Researcher: The target is an HK97 gp10 family phage protein from Thermus: MAKDWEAALAIPQNLVAVGNAAFRRLVDDVVRRAQENASLGRPGLIPRTGKLHKSITKGPYKQWTPGSYGEQRVYSDLIYARVHEYGATIRPKRGPYLVFRLWNFSDTDRPTGPWRRARQVVIPPRPFLGPAAKDATAHWPEYVRDALEYIGEYIGRQLP

The starting design is a 64-residue minibinder: MHFDGNGVTYTFNPNAEKLLEIIVKIYAAKDKEGYSEEERKKLKKEADELLDELIKEWEEKVKQ

Predicted starting complex, target first:
């Protein structure tokens, strides 16, 4: 009985399925939380067009197997994603002033708000990804326990 | 986990032998015909302890 169950669980597919179920759920939770965080705040120096939310995606999935490792990235290719996350101090490269427009809520592709002129621009951070990763990681024990309970019950039904 | 400006990368490499042992003990703890109630309680306790270790190990890797 127990020996037959152990032999069935030696099948690498079952082990891999349990391990990767929790991993995939963690990464999906990071995406969901990052998208929620990216939808907060008011436009101004940084747009609120919905593009950041929509740009948050997963990189190539590398499944974990024994003897190797699983890997997946959550990221945004949007040009201002890093500035949104970490902030920035922007100074003029050649002239005495930066000249730019602020973003309005209705803007989709370019800023149409008031023109501004400044010797520098300080953009405060509005992190969306860091908090998402922290919060999702705090739920990791739940994802692992759920994956083990579901797979253990399924495997138990399949053994004589 | 690793931040790289506009993204975060997760690396997952749990202890495969420990995870297998946990799965085996969870299944055995549900087998009323194969084990006494006392044996099943012991198996469940052992699985929970191993799971706590596995989770802690993984969390430390994620934070690094």
């Amino acid at each position: 009985m127990a020996k037959d169950w152990e032999a069935a669980l030696a099948i690498p597919q079952n082990l891999v399925a349990v391990g990767n179920a929790a991993f995939r759920r963690l990464v999906d939770d990071v995406v969901r939380r990052a998208q929620e965080n990216a939808s907060l705040g008011r436009p101004g120096l940084i747009p609120r067009t919905g593009k950041l939310h929509k740009s948050i995606t997963k990189g190539p999935y590398k499944q974990w197997t024994p003897g190797s490792y699983g890997e997946q990235r959550v990221y945004s290719d949007l040009i201002y994603a890093r500035v949104h996350e970490y902030g920035a101090t922007i100074r003029p490269k050649r002239g005495p002033y930066l000249v730019f427009r602020l973003w309005n809520f209705s803007d989709t592709d370019r800023p149409t708000g008031p023109w501004r002129r400044a010797r520098q621009v300080v953009i405060p951070p509005r992190p969306f990804l860091g908090p998402a990763a922290k919060d999702a990681t705090a739920h990791w024990p739940e994802y692992v326990r759920d994956a083990l309970e579901y797979i253990g019950e399924y495997i138990g039904r399949q053994l004589p | 986990m690793h931040f790289d400006g506009n993204g975060v990368t997760y690396t997952f490499n749990p202890n495969a032998e420990k995870l297998l042992e946990i799965i085996v003990k969870i299944y055995a703890a549900k087998d009323k015909e194969g084990y006494s109630e006392e044996e099943r309680k012991k198996l469940k306790k052992e699985a929970d302890e191993l799971l706590d270790e596995l989770i802690k190990e993984w969390e430390e890797k994620v934070k690094q």

How does it sit?

Modeller: A binder strand pairs with the target strand around Gly70 to Val74, setting binder Tyr10 and Phe12 against target Phe23. Two binder helices cover a largely hydrophobic surface that includes target Trp5, Leu15, Trp140 and Leu148. Every structure and effect here is computed, and none is confirmed by experiment.

Researcher: Before I put Ile26Tyr on the order sheet, does it hurt binding? The isoleucine rests on target Leu148.

Modeller: No, it's predicted to be essentially neutral. Tyrosine meets the same leucine, apparently doing the same job. The starting design remains the parent sequence, the best so far and the base for the next mutant.

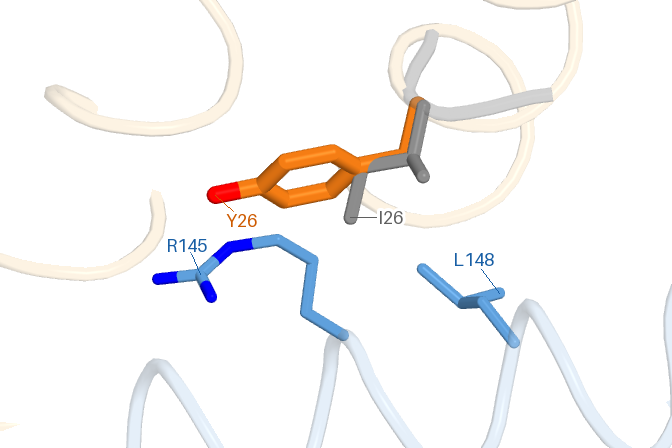
Ile26Tyr is shown near target Arg145 and Leu148, with the old side chain overlaid in gray, the new one orange and target residues blue. The close-ups each come from a single predicted structure, whose polar contacts are dashed; only those that persist from model to model count as bonds in the text.

Researcher: Does combining Leu19Phe, Leu20Lys, Ile26Tyr and Tyr27Met sacrifice binding strength? Leu19 touches target Leu15 and Trp64, while Leu20 grazes target Leu9, Ala10 and Leu15. Ile26 meets target Leu148, and Tyr27 target Trp5 and Leu159.

Modeller: No, predicted strength improves, and this becomes the parent sequence. Phe19 adds target Val18, Gly19 and Val144, and Lys20 forms a salt bridge with target Glu6. Tyr26 adds target Arg145, Met27 lies against target Trp5, Leu148 and Gly152, and binder Lys30 now pairs with target Glu149. Fuller packing and complementary charges probably help, though no single change can take the credit.

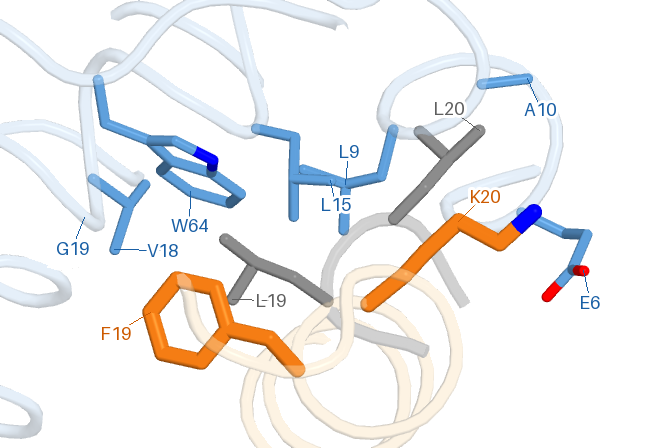
Leu19Phe and Leu20Lys are shown with target Glu6, Leu15, Val18, Gly19 and Trp64.

Researcher: For Met27Leu with Leu51Lys, which way does binding move? Met27 has those three contacts, and Leu51 touches target Pro141 and Val144.

Modeller: Downward: predicted binding deteriorates, so neither is kept. Leu27 loses target Leu148, Lys51 loses target Val144, and the salt bridge to target Glu149 disappears. Lysine may suit this nonpolar patch poorly, but either change could be responsible.

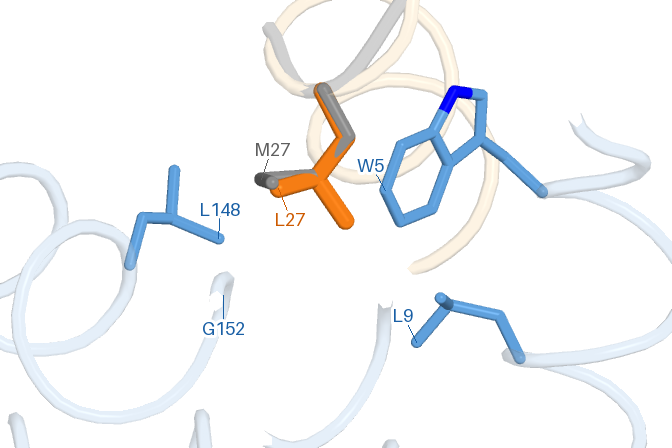
Met27Leu is shown with target Trp5, Leu9, Leu148 and Gly152.

Researcher: Would Ala28Pro with Ile55Val hurt binding? Ala28 just brushes target Trp5, and Ile55 sits on target Trp140 and Pro141.

Modeller: Yes, modelled binding suffers, and the parent sequence stands. Pro28 has no lasting target contact, and Val55 keeps only target Trp140. Proline lacks the backbone hydrogen a helix relies on and may distort this one, although the mutant doesn't separate the two changes.

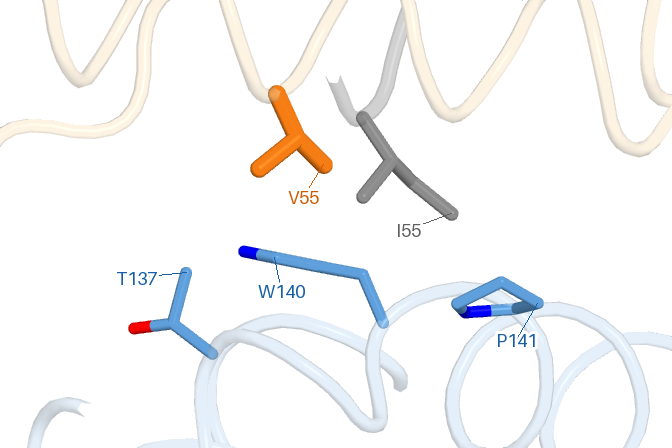
Ile55Val is shown beside target Thr137, Trp140 and Pro141.

Researcher: Do Phe3Ser, Phe19Leu, Ile23Ala and Leu51Lys together cost binding strength? Phe3 covers target Gly130 and Ala133, Phe19 the patch around target Val18, Ile23 target Leu9, Val18 and Leu148, and Leu51 target Pro141 and Val144.

Modeller: Yes, predicted strength is sacrificed, and all four are dropped. Ser3 gains a hydrogen bond to target Tyr86, but Leu19 and Ala23 both fall short of target Val18, and Lys51 leaves target Val144. Thinner hydrophobic packing is the likely shared cost.

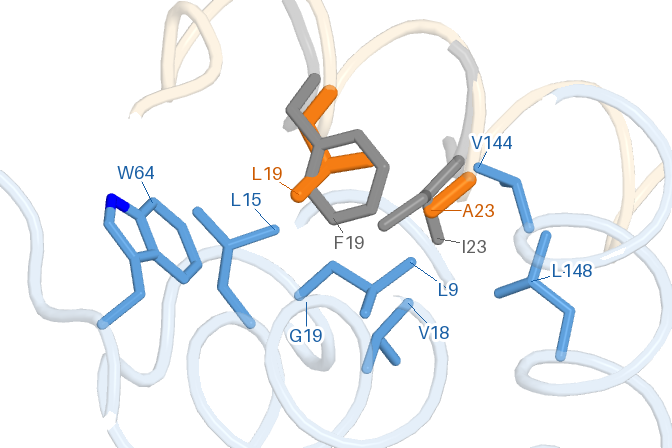
Phe19Leu and Ile23Ala appear among target Leu9, Leu15, Val18, Trp64 and Leu148.

Researcher: In which direction does Phe12Tyr move binding? The phenylalanine nestles among target Gly19, Phe23, Trp64, Gly70 and Trp140.

Modeller: Downward in the prediction, so Phe12 stays. Tyrosine keeps the strand pairing and most of the packing, and adds a hydrogen bond to the backbone of target Gly19. That bond may not repay the cost of burying a hydroxyl in a snug, nonpolar pocket.

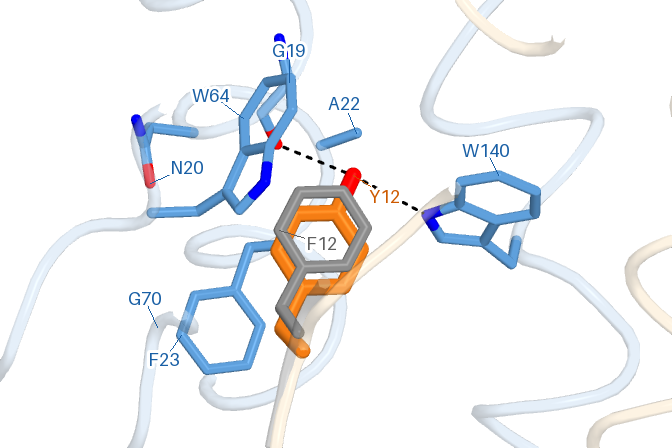
Phe12Tyr is shown among target Gly19, Phe23, Trp64, Gly70 and Trp140.

Researcher: Before I order Asn6Gln, does it harm binding? The asparagine hydrogen-bonds to target Arg73 and the backbone of target Ser76.

Modeller: No, the computed effect is about neutral, and the parent sequence is unchanged. Glutamine keeps the bonds to target Ser76 and trades target Arg73 for the backbone of target Leu78, plausibly an even exchange.

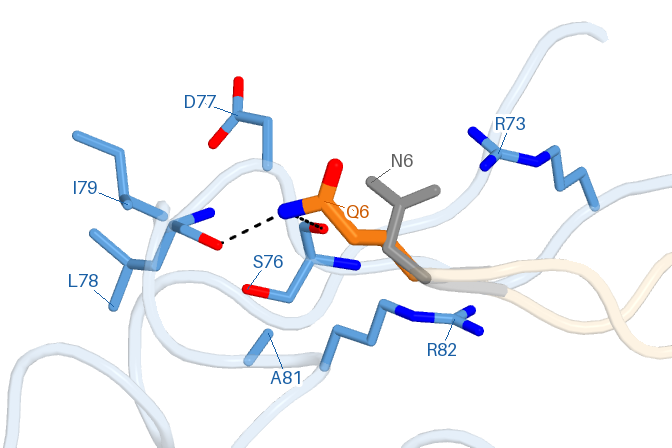
Asn6Gln is shown near target Arg73, Ser76 and Leu78.

Researcher: Does the mutant with Tyr26Leu, Asp31Gln, Gly34Glu and Trp58Met give up strength? Tyr26 touches target Arg145 and Leu148, and Asp31 bonds to the backbone of target Lys3. Gly34 skims target Met1 and Ala2, and Trp58 leans on target Trp140.

Modeller: No, predicted strength is preserved, though the mutant isn't adopted. Leu26 keeps both contacts, Gln31 and Glu34 only graze the target, and Met58 makes no consistent contact. The lost interactions seem dispensable here, unless the changes offset one another.

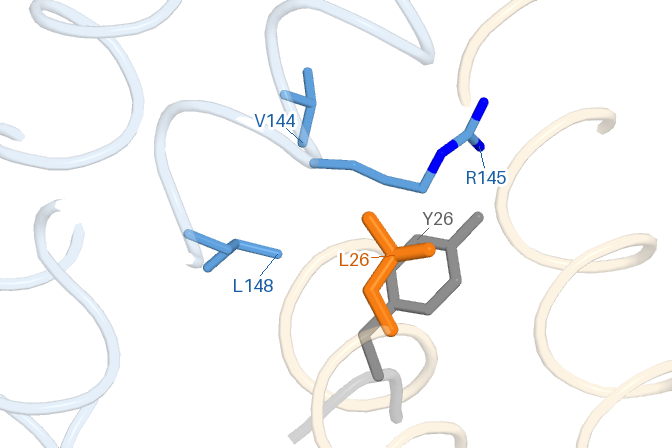
Tyr26Leu appears beside target Val144, Arg145 and Leu148.

Researcher: Which way does binding go with Lys20Pro and Val24Ile? Lys20 pairs with target Glu6 and touches target Leu9 and Leu15, while Val24 meets target Trp5 and Leu9.

Modeller: Downward: modelled binding weakens, so both are left behind. Pro20 retains only target Leu15, and Ile24 shifts to target Glu6 and Leu9. The missing salt bridge and a proline in the helix are plausible causes, but Ile24 may contribute.

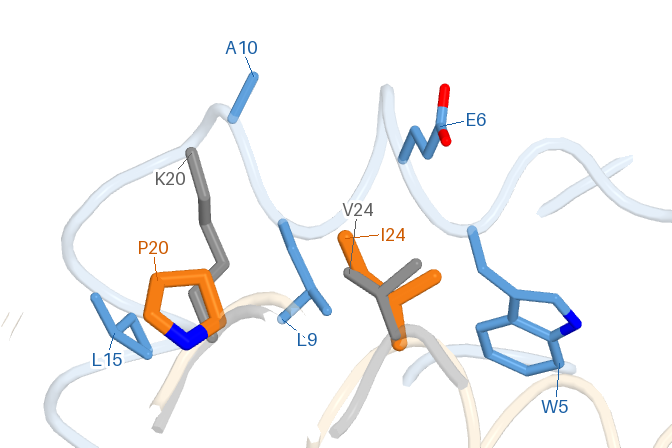
Lys20Pro and Val24Ile are shown with target Trp5, Glu6, Leu9 and Leu15.

Researcher: If I order Val62Asp, does binding suffer? This valine in the second helix has no stable contact with the target.

Modeller: No, it's actually predicted to help, and Asp62 joins the parent sequence. The aspartate doesn't engage the target either, so the contacts don't explain the gain.

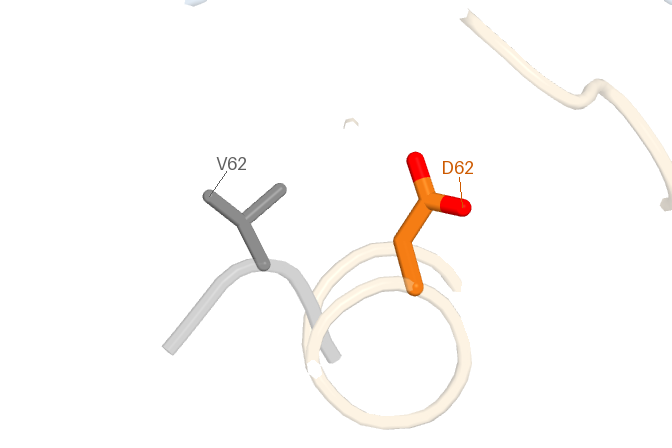
Val62Asp is shown with the old side chain overlaid and no target residue near enough to draw.

Researcher: Does Asn6Tyr with Pro14Leu sacrifice strength? Asn6 bonds to target Arg73 and Ser76, and Pro14 rests on target Trp64.

Modeller: Yes, predicted strength falls sharply, and neither is kept. Tyr6 reaches target Arg82, but of the hydrogen bonds only the backbone pairing with target Ser76 survives. Leu14 adds target Trp140. Lost polar bonds, a loop loosened without its proline, or both may outweigh the added packing.

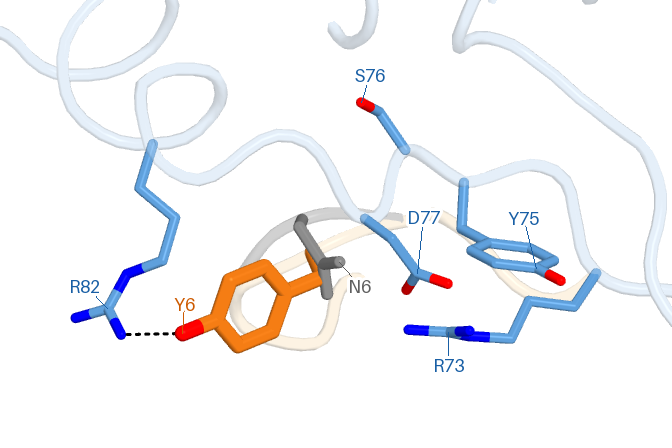
Asn6Tyr is shown near target Arg73, Ser76 and Arg82.

Researcher: For Tyr10Phe with Lys30Arg, what is the direction of any effect? Tyr10 sits against target Phe23, Leu26, Val30 and Ala133, hydrogen-bonding to target Thr137 and the Ala133 backbone. Lys30 pairs with target Glu149.

Modeller: Upward: predicted binding improves, making this the parent sequence. Phe10 keeps the packing and strand pairing without those two bonds. Arg30 lies along target Leu148 and Glu149 and bonds to the backbone of target Arg145. The pocket may prefer a plain ring, or arginine's reach may help, but neither is isolated.

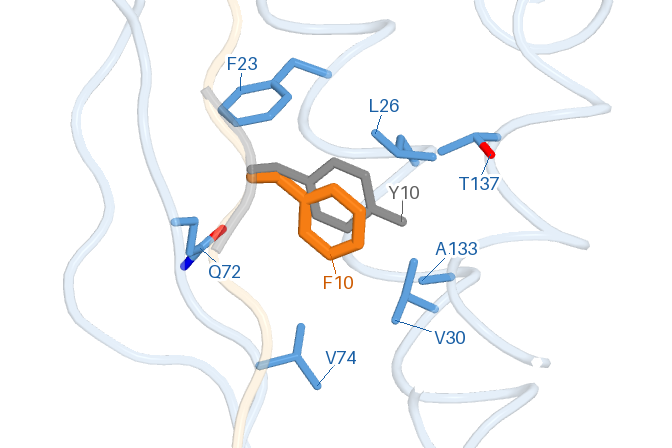
Tyr10Phe appears among target Phe23, Leu26, Val30, Ala133 and Thr137.

Researcher: Before Phe19Val goes on the order sheet, does it hurt binding? The ring currently touches target Leu15, Val18, Gly19 and Trp64.

Modeller: Yes, predicted binding suffers badly, so Phe19 stays. Valine loses target Val18 and Gly19, and neighbouring binder Lys20 loses its salt bridge. A short, branched side chain probably cannot fill the space the ring occupies.

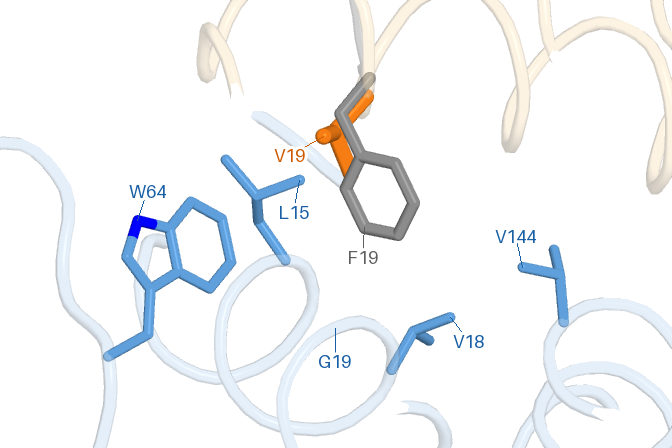
Phe19Val is shown with target Leu15, Val18, Gly19 and Trp64.

Researcher: Does Ile23Lys cost strength? The isoleucine is surrounded by target Leu9, Leu15, Val18 and Leu148.

Modeller: Yes, a great deal in the prediction, and Ile23 is retained. Lysine still touches the three leucines but loses target Val18, and the salt bridge to target Glu6 goes too. Burying a charge among hydrophobic side chains is the likely penalty.

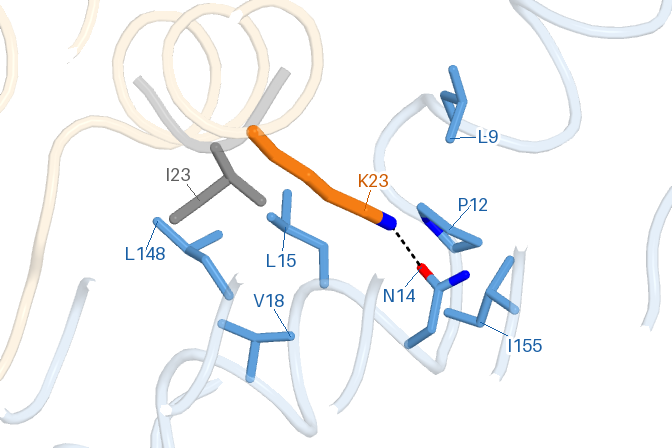
Ile23Lys appears among target Leu9, Leu15, Val18 and Leu148.

Researcher: Where does binding head with Arg30Pro and Trp58Phe? Arg30 engages target Arg145, Leu148 and Glu149, and Trp58 touches target Trp140.

Modeller: Steeply downward, as modelled, so the parent sequence holds. Phe58 still meets target Trp140, whereas Pro30 loses its hold on the target. I suspect the proline, which may also disturb the helix, though the two changes come together.

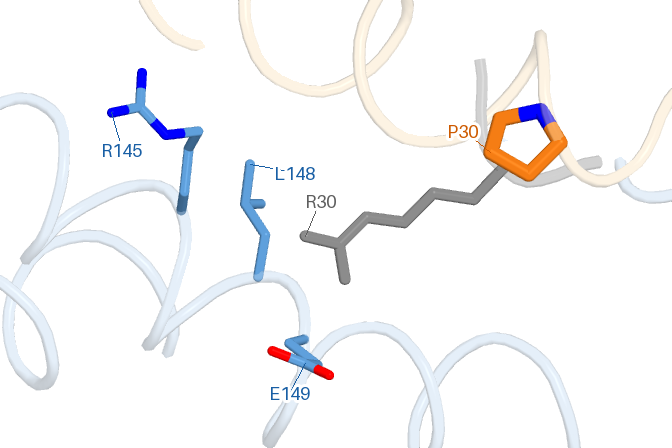
Arg30Pro is shown beside target Arg145, Leu148 and Glu149.

Researcher: Would ordering Lys44Leu with Ile55Val compromise binding? Lys44 has no regular target partner, and Ile55 touches target Trp140 and Pro141.

Modeller: No, the pair is predicted to help and enters the parent sequence. Leu44 lies against target Arg145, Val55 keeps only target Trp140, and binder Asp48 picks up target Pro141. Since Val55 also appears in a poorer mutant, its companion change may decide the result, with leucine perhaps suiting the arginine's nonpolar stem.

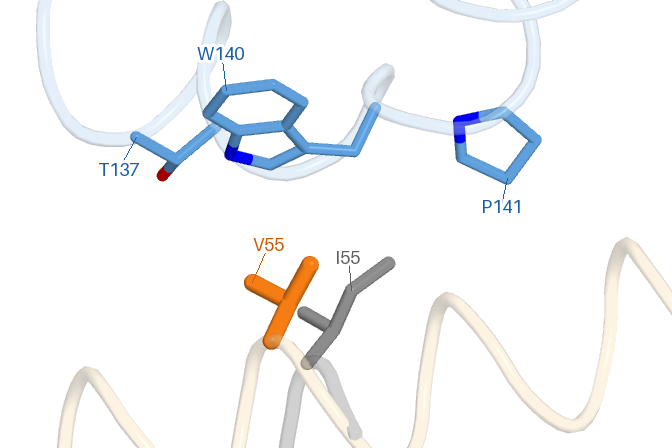
Ile55Val is shown with target Thr137, Trp140 and Pro141.

Researcher: Which design is best overall?

Modeller: That last mutant, predicted to bind far better than the start. It carries Tyr10Phe, Leu19Phe, Leu20Lys, Ile26Tyr, Tyr27Met, Lys30Arg, Lys44Leu, Ile55Val and Val62Asp: MHFDGNGVTFTFNPNAEKFKEIIVKYMAARDKEGYSEEERKKLLKEADELLDELVKEWEEKDKQ

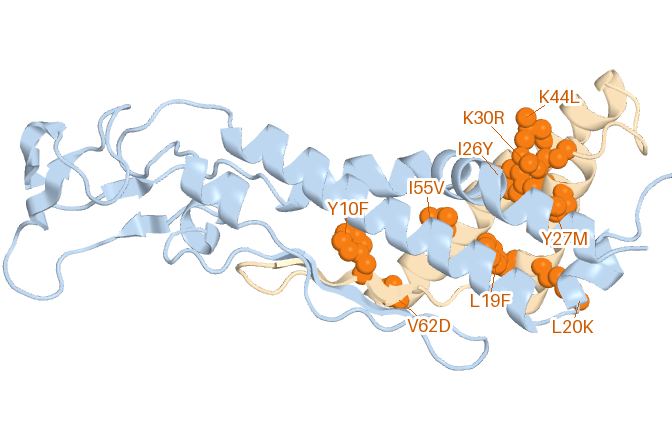
The whole final complex is shown with the target pale blue, the binder pale orange and side chains that differ from the start as orange spheres.

Researcher: So what does this target want from a binder?

Modeller: The predictions favor a paired strand bearing plain aromatic rings, binder Phe10 and Phe12, around target Phe23, with an amide side chain at binder position 6 near target Ser76. On the first helix they favor a large ring at 19 and a hydrophobic side chain at 23, covering target Leu15 and Val18. Positions 12, 19 and 23 have the clearest support, from single changes.

Combined changes suggest positive residues at binder positions 20 and 30, facing target Glu6 and Glu149, and nonpolar ones at 27, 44 and 51. Position 26 appears to accept isoleucine, leucine or tyrosine, and Asp62 is favored without a visible contact. The predictions argue against prolines in the first helix, lysine in the hydrophobic patches, a small side chain at 19 and a hydroxyl on the ring at 12.